# A nanobody against a DUF493 domain-containing protein

A phenylalanine stands on a strand in the middle of this site, with a serine-rich loop on one side and a stretch of isoleucines and leucine on the other. The target is a DUF493 domain-containing protein from Flavobacteriales, and the binder is a nanobody. All structures and binding effects here are inferred by computation, and none has been measured.

The target sequence: MEEFEGLKVQLEQTDFPQVYFFKFIVPNKNDNVARVSALYSSDTQVQMKPSSSGKFISMSAKQVMLSADEIISIYKKASAIEGIISL

The starting nanobody: QVQLQESGGGLVQPGGSLRLSCIASGRISDGFSMGWFRQVPGKERTFVSGISLINGIAYYVNSVKGRFTISRDRAKNTVYLQMNSLKPEDTAVYYCAAIDLIGMEDYWGQGTQVTVSS

Predicted complex (target, then binder):
């Protein structure tokens, strides 16, 4: 029901602000790269690696996060991307 | 290194059900995700459903939510797609895919045809 409640509980046991590592894998189609990049602040560097066939792209970023809710908000927005794998 | 074999496709009437199977052989680990894509002639292959082999979390494209269920049998290295309430729009070749999330190596089956028509 609350699909991120367990993650939220774990995050609330840690100190903030913290550098959080996000890794998402998306199908390499449409504007998925742009949609994942838009999850982050404009200063955040995103590293990308296509899969061997080029049909998937991994997108990694480190960003300073101020709260568990901010982290959860990114995961919720990411979940709207069809075929996304959140690591 | 990884071979995928799909089965279970066929012809079915609207509202019917099919269960697709994808048997994986080779070096599959929990660091993989597996899933299904589909392709209509003249269009690109699109995501249908996937499952993480680490935590079992399933993902679906919106058009199939509530109708399709992905599952796995860890002992048989098999992923299933239960397709219920099938519509003519679901007609496509369905491909099984596996991706090594660490190495970013992806693998594909040969496809199985699903046709939904009266």
């Amino acid at each position: 029901m609350e699909e991120f409640e367990g993650l939220k509980v774990q995050l609330e046991q840690t100190d903030f602000p913290q550098v959080y590592f996000f890794k998402f894998i998306v199908p390499n189609k449409n504007d998925n790269v742009a949609r994942v990049s838009a999850l982050y602040s404009s200063d955040t560097q995103v590293q990308m690696k296509p899969s061997s066939s080029g049909k998937f792209i991994s997108m990694s970023a480190k960003q300073v996060m101020l709260s568990a809710d901010e982290i959860i908000s990114i995961y919720k927005k990411a979940s709207a991307i069809e075929g996304i794998i959140s690591l | 290194q990884v071979q995928l074999q799909e089965s279970g496709g066929g012809l079915v009437q609207p509202g019917g059900s099919l269960r697709l199977s994808c048997i994986a052989s080779g070096r599959i680990s929990d660091g993989f995700s597996m899933g299904w894509f589909r392709q209509v002639p003249g269009k690109e292959r699109t995501f249908v459903s996937g499952i993480s082999l680490i935590n079992g979390i399933a993902y679906y494209v919106n058009s199939v939510k509530g109708r399709f269920t992905i599952s796995r049998d860890r002992a048989k290295n098999t992923v299933y797609l239960q397709m219920n309430s099938l519509k003519p729009e679901d007609t496509a070749v369905y491909y099984c895919a596996a991706i090594d999330l660490i190495g970013m190596e992806d693998y594909w089956g040969q496809g199985t045809q699903v046709t939904v028509s009266s």

Numbering runs sequentially along each chain, without an antibody scheme. That phenylalanine is the target's Phe56, and the binder surrounds it with framework residues Phe37 and Trp108 and CDR3 residues Ile99, Met104 and Asp106. Each round alters the binder and is compared with the parent, the best design up to that point.

## CDR3 and the serine loop

What happens when D106R reverses a charge in CDR3? The substitution is predicted to weaken binding. In the parent, Asp106 hydrogen-bonds to the target's Ser51, Ser52 and Ser53, involving both side chains and backbone, and rests against Phe56. With arginine, no reliable pose emerges. A short carboxylate accepts hydrogen bonds from hydroxyls and amides, which a long, positive donor probably cannot imitate.

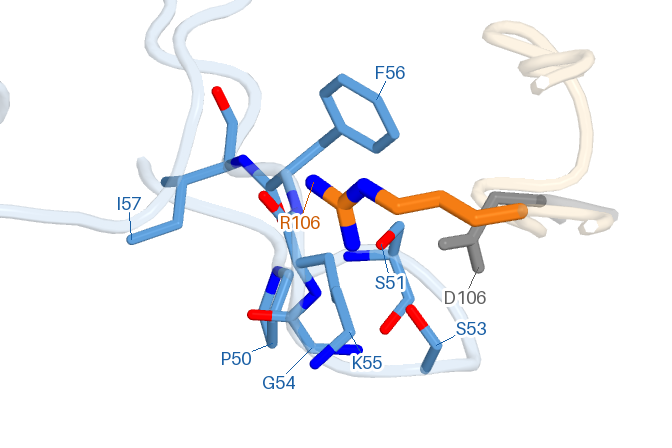
D106R laid onto the parent's pose near target Ser51, Ser53, Lys55 and Phe56, with the old side chain gray, the new one orange and the target's residues blue. Here and below, any dashes link polar atoms that lie close in one sampled model; some don't hold up in repeat predictions, and the text doesn't count them.

How does the pair S33N/D106I fare? Predicted affinity is lower. Ser33 in CDR1 only grazes the target's Ile85 in the parent, and the variant cannot be placed with confidence. Isoleucine has no polar group to offer the serine loop, a plausible cost, although Asn33 may share the blame.

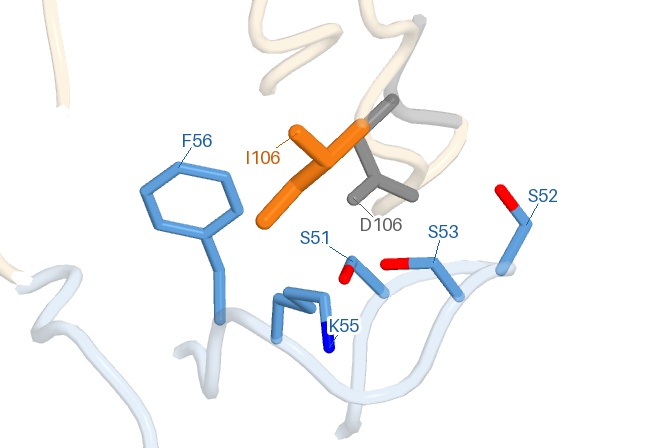
D106I laid onto the parent's pose beside target Ser51, Ser52, Ser53 and Phe56.

## The rim of the interface

What does Y59F, which removes a hydroxyl from CDR2, do? It is predicted to be harmful. The binder's Tyr59 just brushes the target's Ile84, yet with phenylalanine the binding mode becomes uncertain. So light a contact does not explain the result.

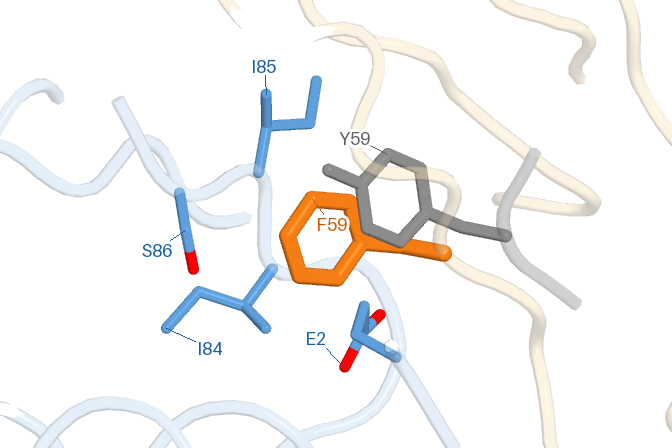
Y59F near target Ile84, Ile85 and Ser86.

And F32Y/E105D, in CDR1 and CDR3? This variant is predicted to bind better, and it becomes the parent. Neither aromatic residue at binder position 32 keeps steady contact with the target. Glu105 hydrogen-bonds to the target's Ser52, whereas the shorter Asp105 hardly reaches it, and framework Asn62 loses its backbone hydrogen bond to the target's Glu82. These contacts do not account for the gain, and neither substitution can be credited separately.

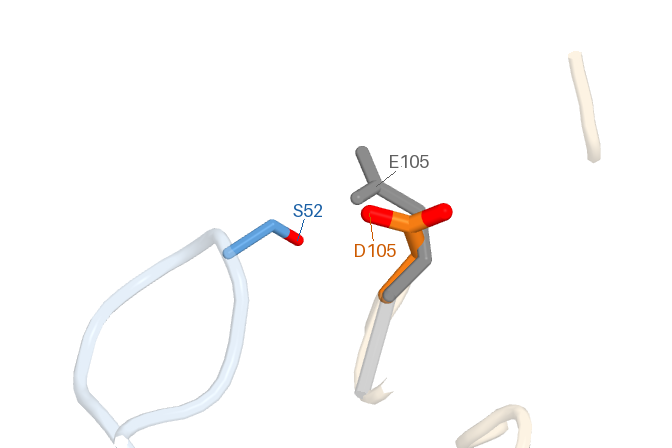
E105D beside the target's Ser52.

## CDR3 across the target's strands

Where do the neighboring CDR3 substitutions G103T/M104L lead? They are predicted to strengthen binding, and both are carried forward. Met104 lies against the target's Ile25, Lys49, Ser51, Phe56, Ile57 and Ser58. Leu104 gives up Phe56 and Ile57 but keeps the rest, along with a backbone-to-backbone hydrogen bond to the target's Ser52. Thr103 loses the glycine's faint touch on Lys49, and the binder's Leu101 slips off Ile25.

Contact shrinks, so the benefit may lie in reduced flexibility: threonine restricts a backbone more than glycine, and leucine has fewer rotatable bonds than methionine. Either could contribute.

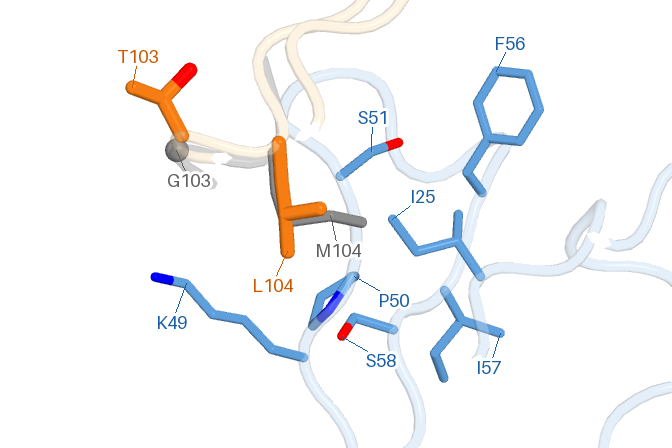
G103T/M104L near target Ile25, Lys49, Ser51, Phe56 and Ser58.

What should we expect from S33E/L101M? Predicted affinity is far lower. In the parent, Leu101 of CDR3 leans on the target's Ile85, which the binder's Ser33 also skims. The variant has no trustworthy pose. A charge beside this nonpolar patch could be costly, as could a more flexible side chain upon it, and the round cannot separate them.

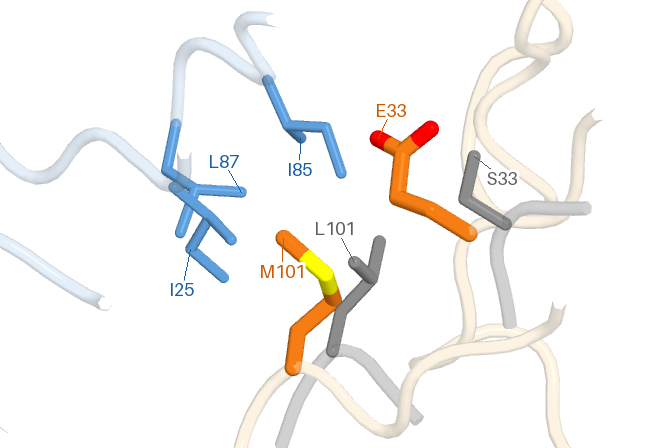
S33E/L101M near target Ile25, Ile85 and Leu87.

How does CDR3 take I99F/D106Q? The pair is predicted to weaken binding greatly, and no dependable complex is found. The parent's Ile99 sits against the target's Phe56, where a ring may be too bulky. Glutamine can form hydrogen bonds, but it is longer than Asp106 and uncharged, so it may fit the serine loop poorly.

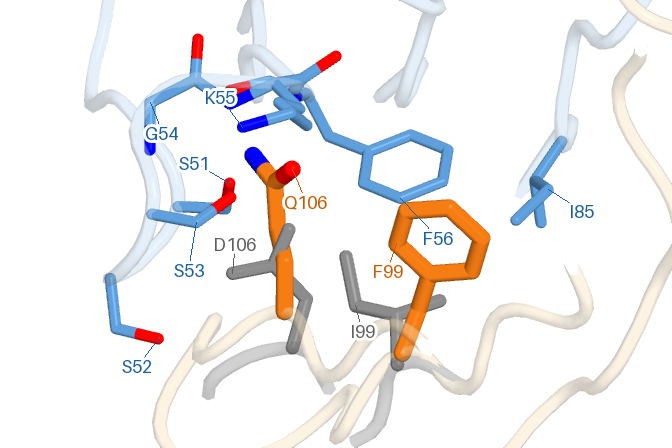
I99F/D106Q laid onto the parent's pose near target Ser51, Ser52, Ser53 and Phe56.

What about L104M/D105R, which returns methionine and adds an arginine next door? In the calculation it scores far below the parent. Met104 regains the target's Phe56 and Ile57 and adds Pro50, while Arg105 settles against the target's Ser52, which Asp105 scarcely meets. The binder's Leu101 gains Ile25, Leu87 and a backbone hydrogen bond to Lys23, and framework Arg45 is no longer close to the like-charged Lys55.

However, Asp106 loses its hydrogen bond to the backbone of the target's Ser52, and Phe37 parts from the target's Pro27. Arginine may be disturbing the neighboring aspartate's fit in a lysine-rich region, though it is not tested alone. Broader contact does not guarantee a better prediction.

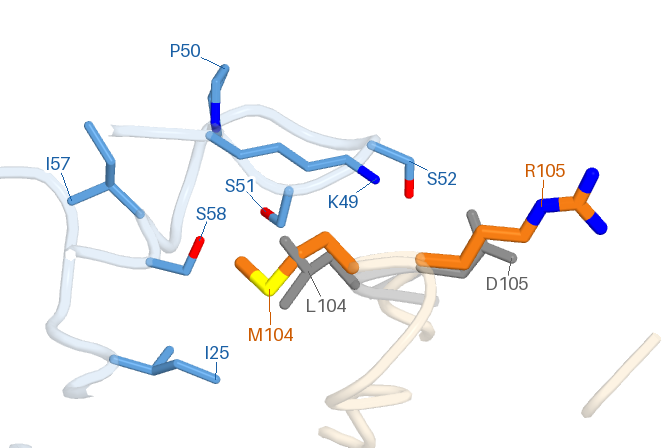
L104M/D105R near target Ile25, Lys49, Pro50, Ser51 and Ser52.

What does L104K do by itself? It is predicted to be very harmful. Leu104 covers the target's Ile25 and adjoins Lys49, and with lysine the model finds no convincing arrangement. The likely problem is a positive charge pressed against a nonpolar surface and next to another positive charge.

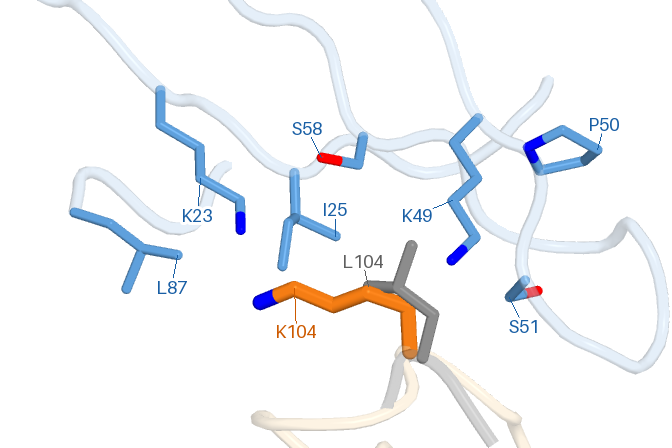
L104K laid onto the parent's pose near target Lys23, Ile25, Lys49 and Ser58.

## CDR2, CDR3 and the edges of the site

What comes of A58G in CDR2? It is predicted to be helpful, and the glycine joins the parent. Neither residue at binder position 58 holds a steady contact with the target. Glycine might let CDR2 adopt a more comfortable shape, but the contacts offer no explanation.

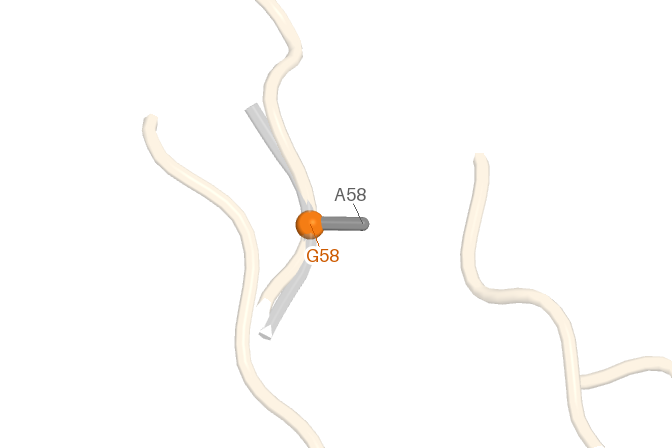
A58G, with no target residue close enough to be drawn.

How do L104Q/D106Y work together? The variant is predicted to bind much worse, and its position on the target is unresolved. Glutamine puts a polar amide where Leu104 meets the target's Ile25, and tyrosine puts a large ring where Asp106 meets the serines. Both look like mismatches, though their shares are unknown.

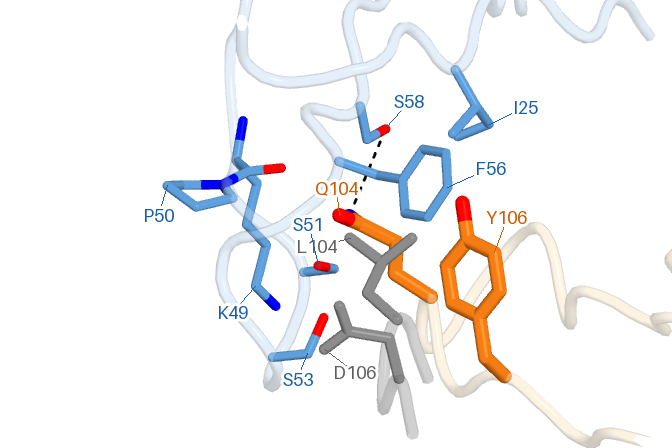
L104Q/D106Y near target Ile25, Lys49, Ser51, Ser53 and Phe56.

And Y32F/I99L, a reversion in CDR1 with a change of branching in CDR3? The pair is predicted to be harmless but no improvement, so the parent stays. Binder position 32 remains without steady contact. Leu99 keeps the isoleucine's hold on the target's Phe56 and also reaches Ile25, while the binder's Arg45 comes against Lys55. Either aliphatic side chain seems acceptable at 99, unless opposing effects cancel.

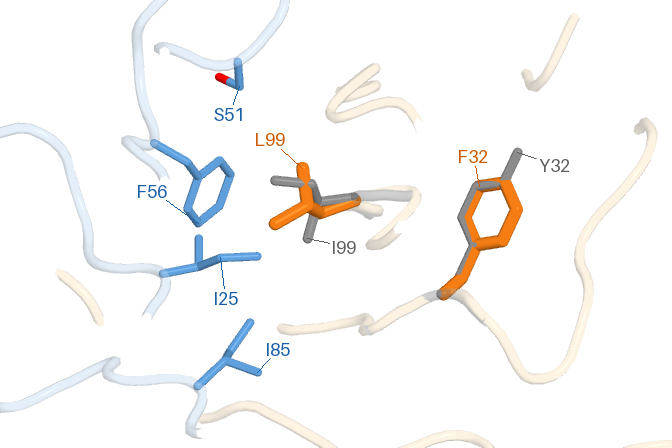
Y32F/I99L near target Ile25, Phe56 and Ile85.

## CDR1 and CDR2 around the target's Ile85

What follows from S52I in the binder's CDR2? Predicted affinity is higher, and this variant becomes the parent. The serine makes no lasting contact, whereas Ile52 nestles against the target's Ile85, and the binder's Leu101 recovers Ile25. The substitution is made alone, so it earns the credit, probably by covering more nonpolar surface.

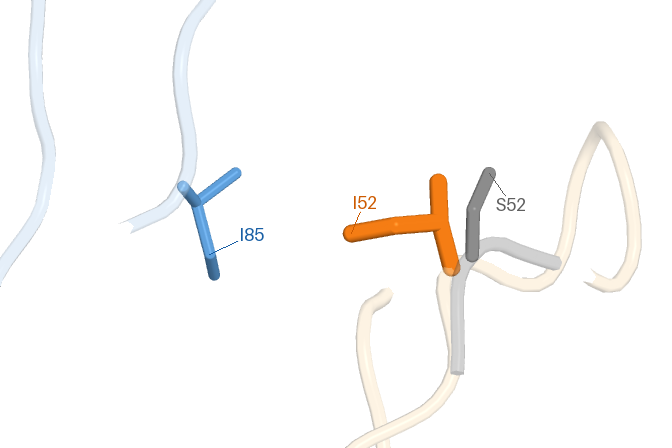
S52I beside the target's Ile85.

How does S33D/L104I compare? Its computed result falls below the parent's. Ile104 keeps the leucine's partners, and Asp33 presses on the target's Ile85 more than serine does. Thr103 gains a backbone hydrogen bond to the target's Lys49, and Asp105 closes on the target's Ser52.

Against this, the binder's Ile52 loses Ile85, Leu101 loses Ile25, and Asn62 loses the bond to Glu82 that this parent has regained. A carboxylate may be displacing a better partner for Ile85, though the different branching at 104 could also matter.

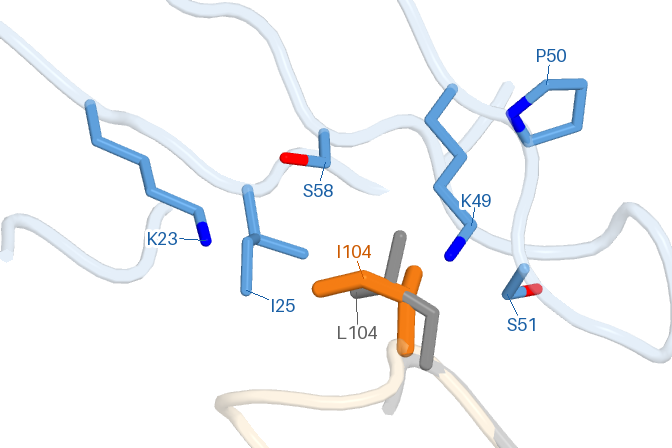
L104I near target Ile25, Lys49, Ser51 and Ser58.

What does G31S do in CDR1? Predicted binding is essentially unchanged, and the parent is kept. Neither glycine nor serine engages the target steadily here, which fits the lack of effect.

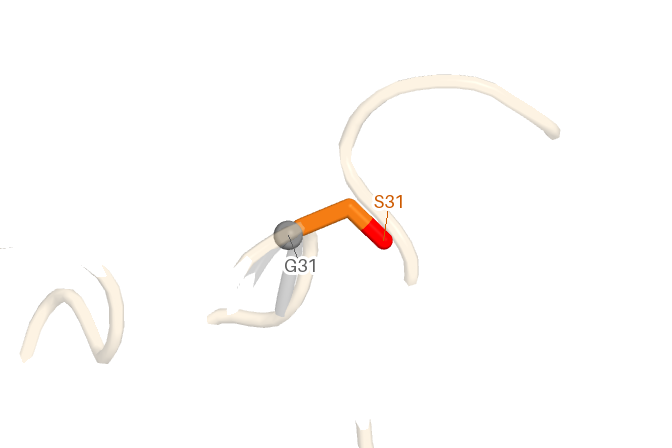
G31S, with no target residue near enough to be drawn.

And what of S33G, in the same loop? It is predicted to weaken binding. The serine's light touch on the target's Ile85 disappears, and the binder's Tyr59 loses contact with Gly83. Serine may help hold the neighboring loops in place while being small enough not to crowd Ile85, which would also fit the results with larger replacements.

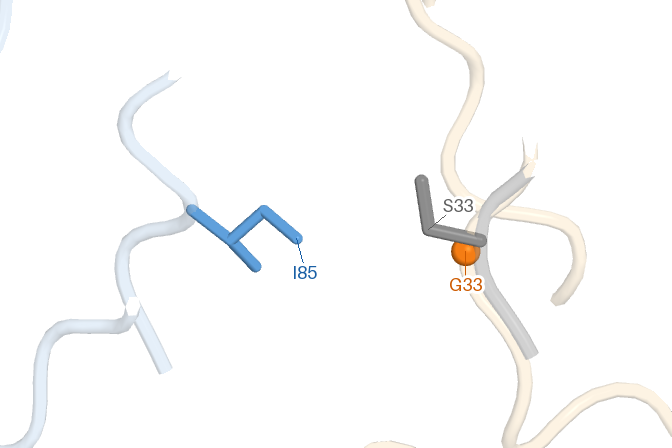
S33G near the target's Ile85.

## What this target asks of a binder

The best design overall carries F32Y/S52I/A58G/G103T/M104L/E105D. It is predicted to bind far better than the starting nanobody, with a confidently modelled interface.

Its sequence: QVQLQESGGGLVQPGGSLRLSCIASGRISDGYSMGWFRQVPGKERTFVSGIILINGIGYYVNSVKGRFTISRDRAKNTVYLQMNSLKPEDTAVYYCAAIDLITLDDYWGQGTQVTVSS

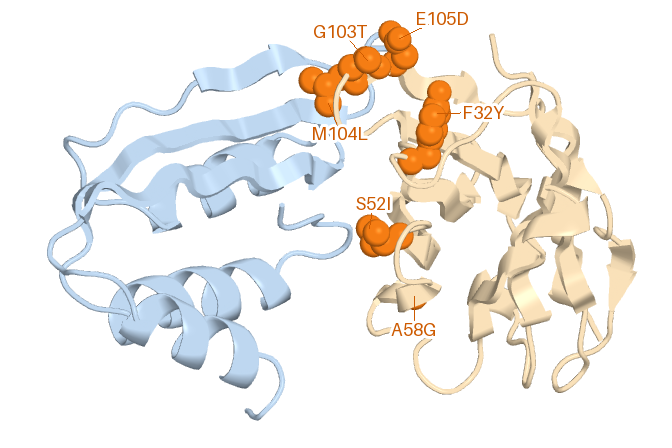
The final complex, with the target pale blue, the binder pale orange and the side chains that differ from the start as orange spheres.

The predictions favor a short, negative hydrogen-bond acceptor, the binder's Asp106, at the target's serine loop. Beside it they favor aliphatic side chains: Leu104 over Ile25, isoleucine or leucine at 99 against Phe56, and Leu101 and Ile52 against Ile85. Framework Phe37 and Trp108 flank Phe56, while Phe47, Val61 and Asn62 meet the loop around Glu82, though none of these is varied here.

The predictions also favor keeping the binder's Ser33 and Tyr59 despite their modest contacts, and Gly58 for reasons the contacts leave open. They argue against replacing Asp106, putting a positive charge at 104 and, less certainly, adding arginine at 105, a polar residue at 104 or acidic residues beside the target's Ile85.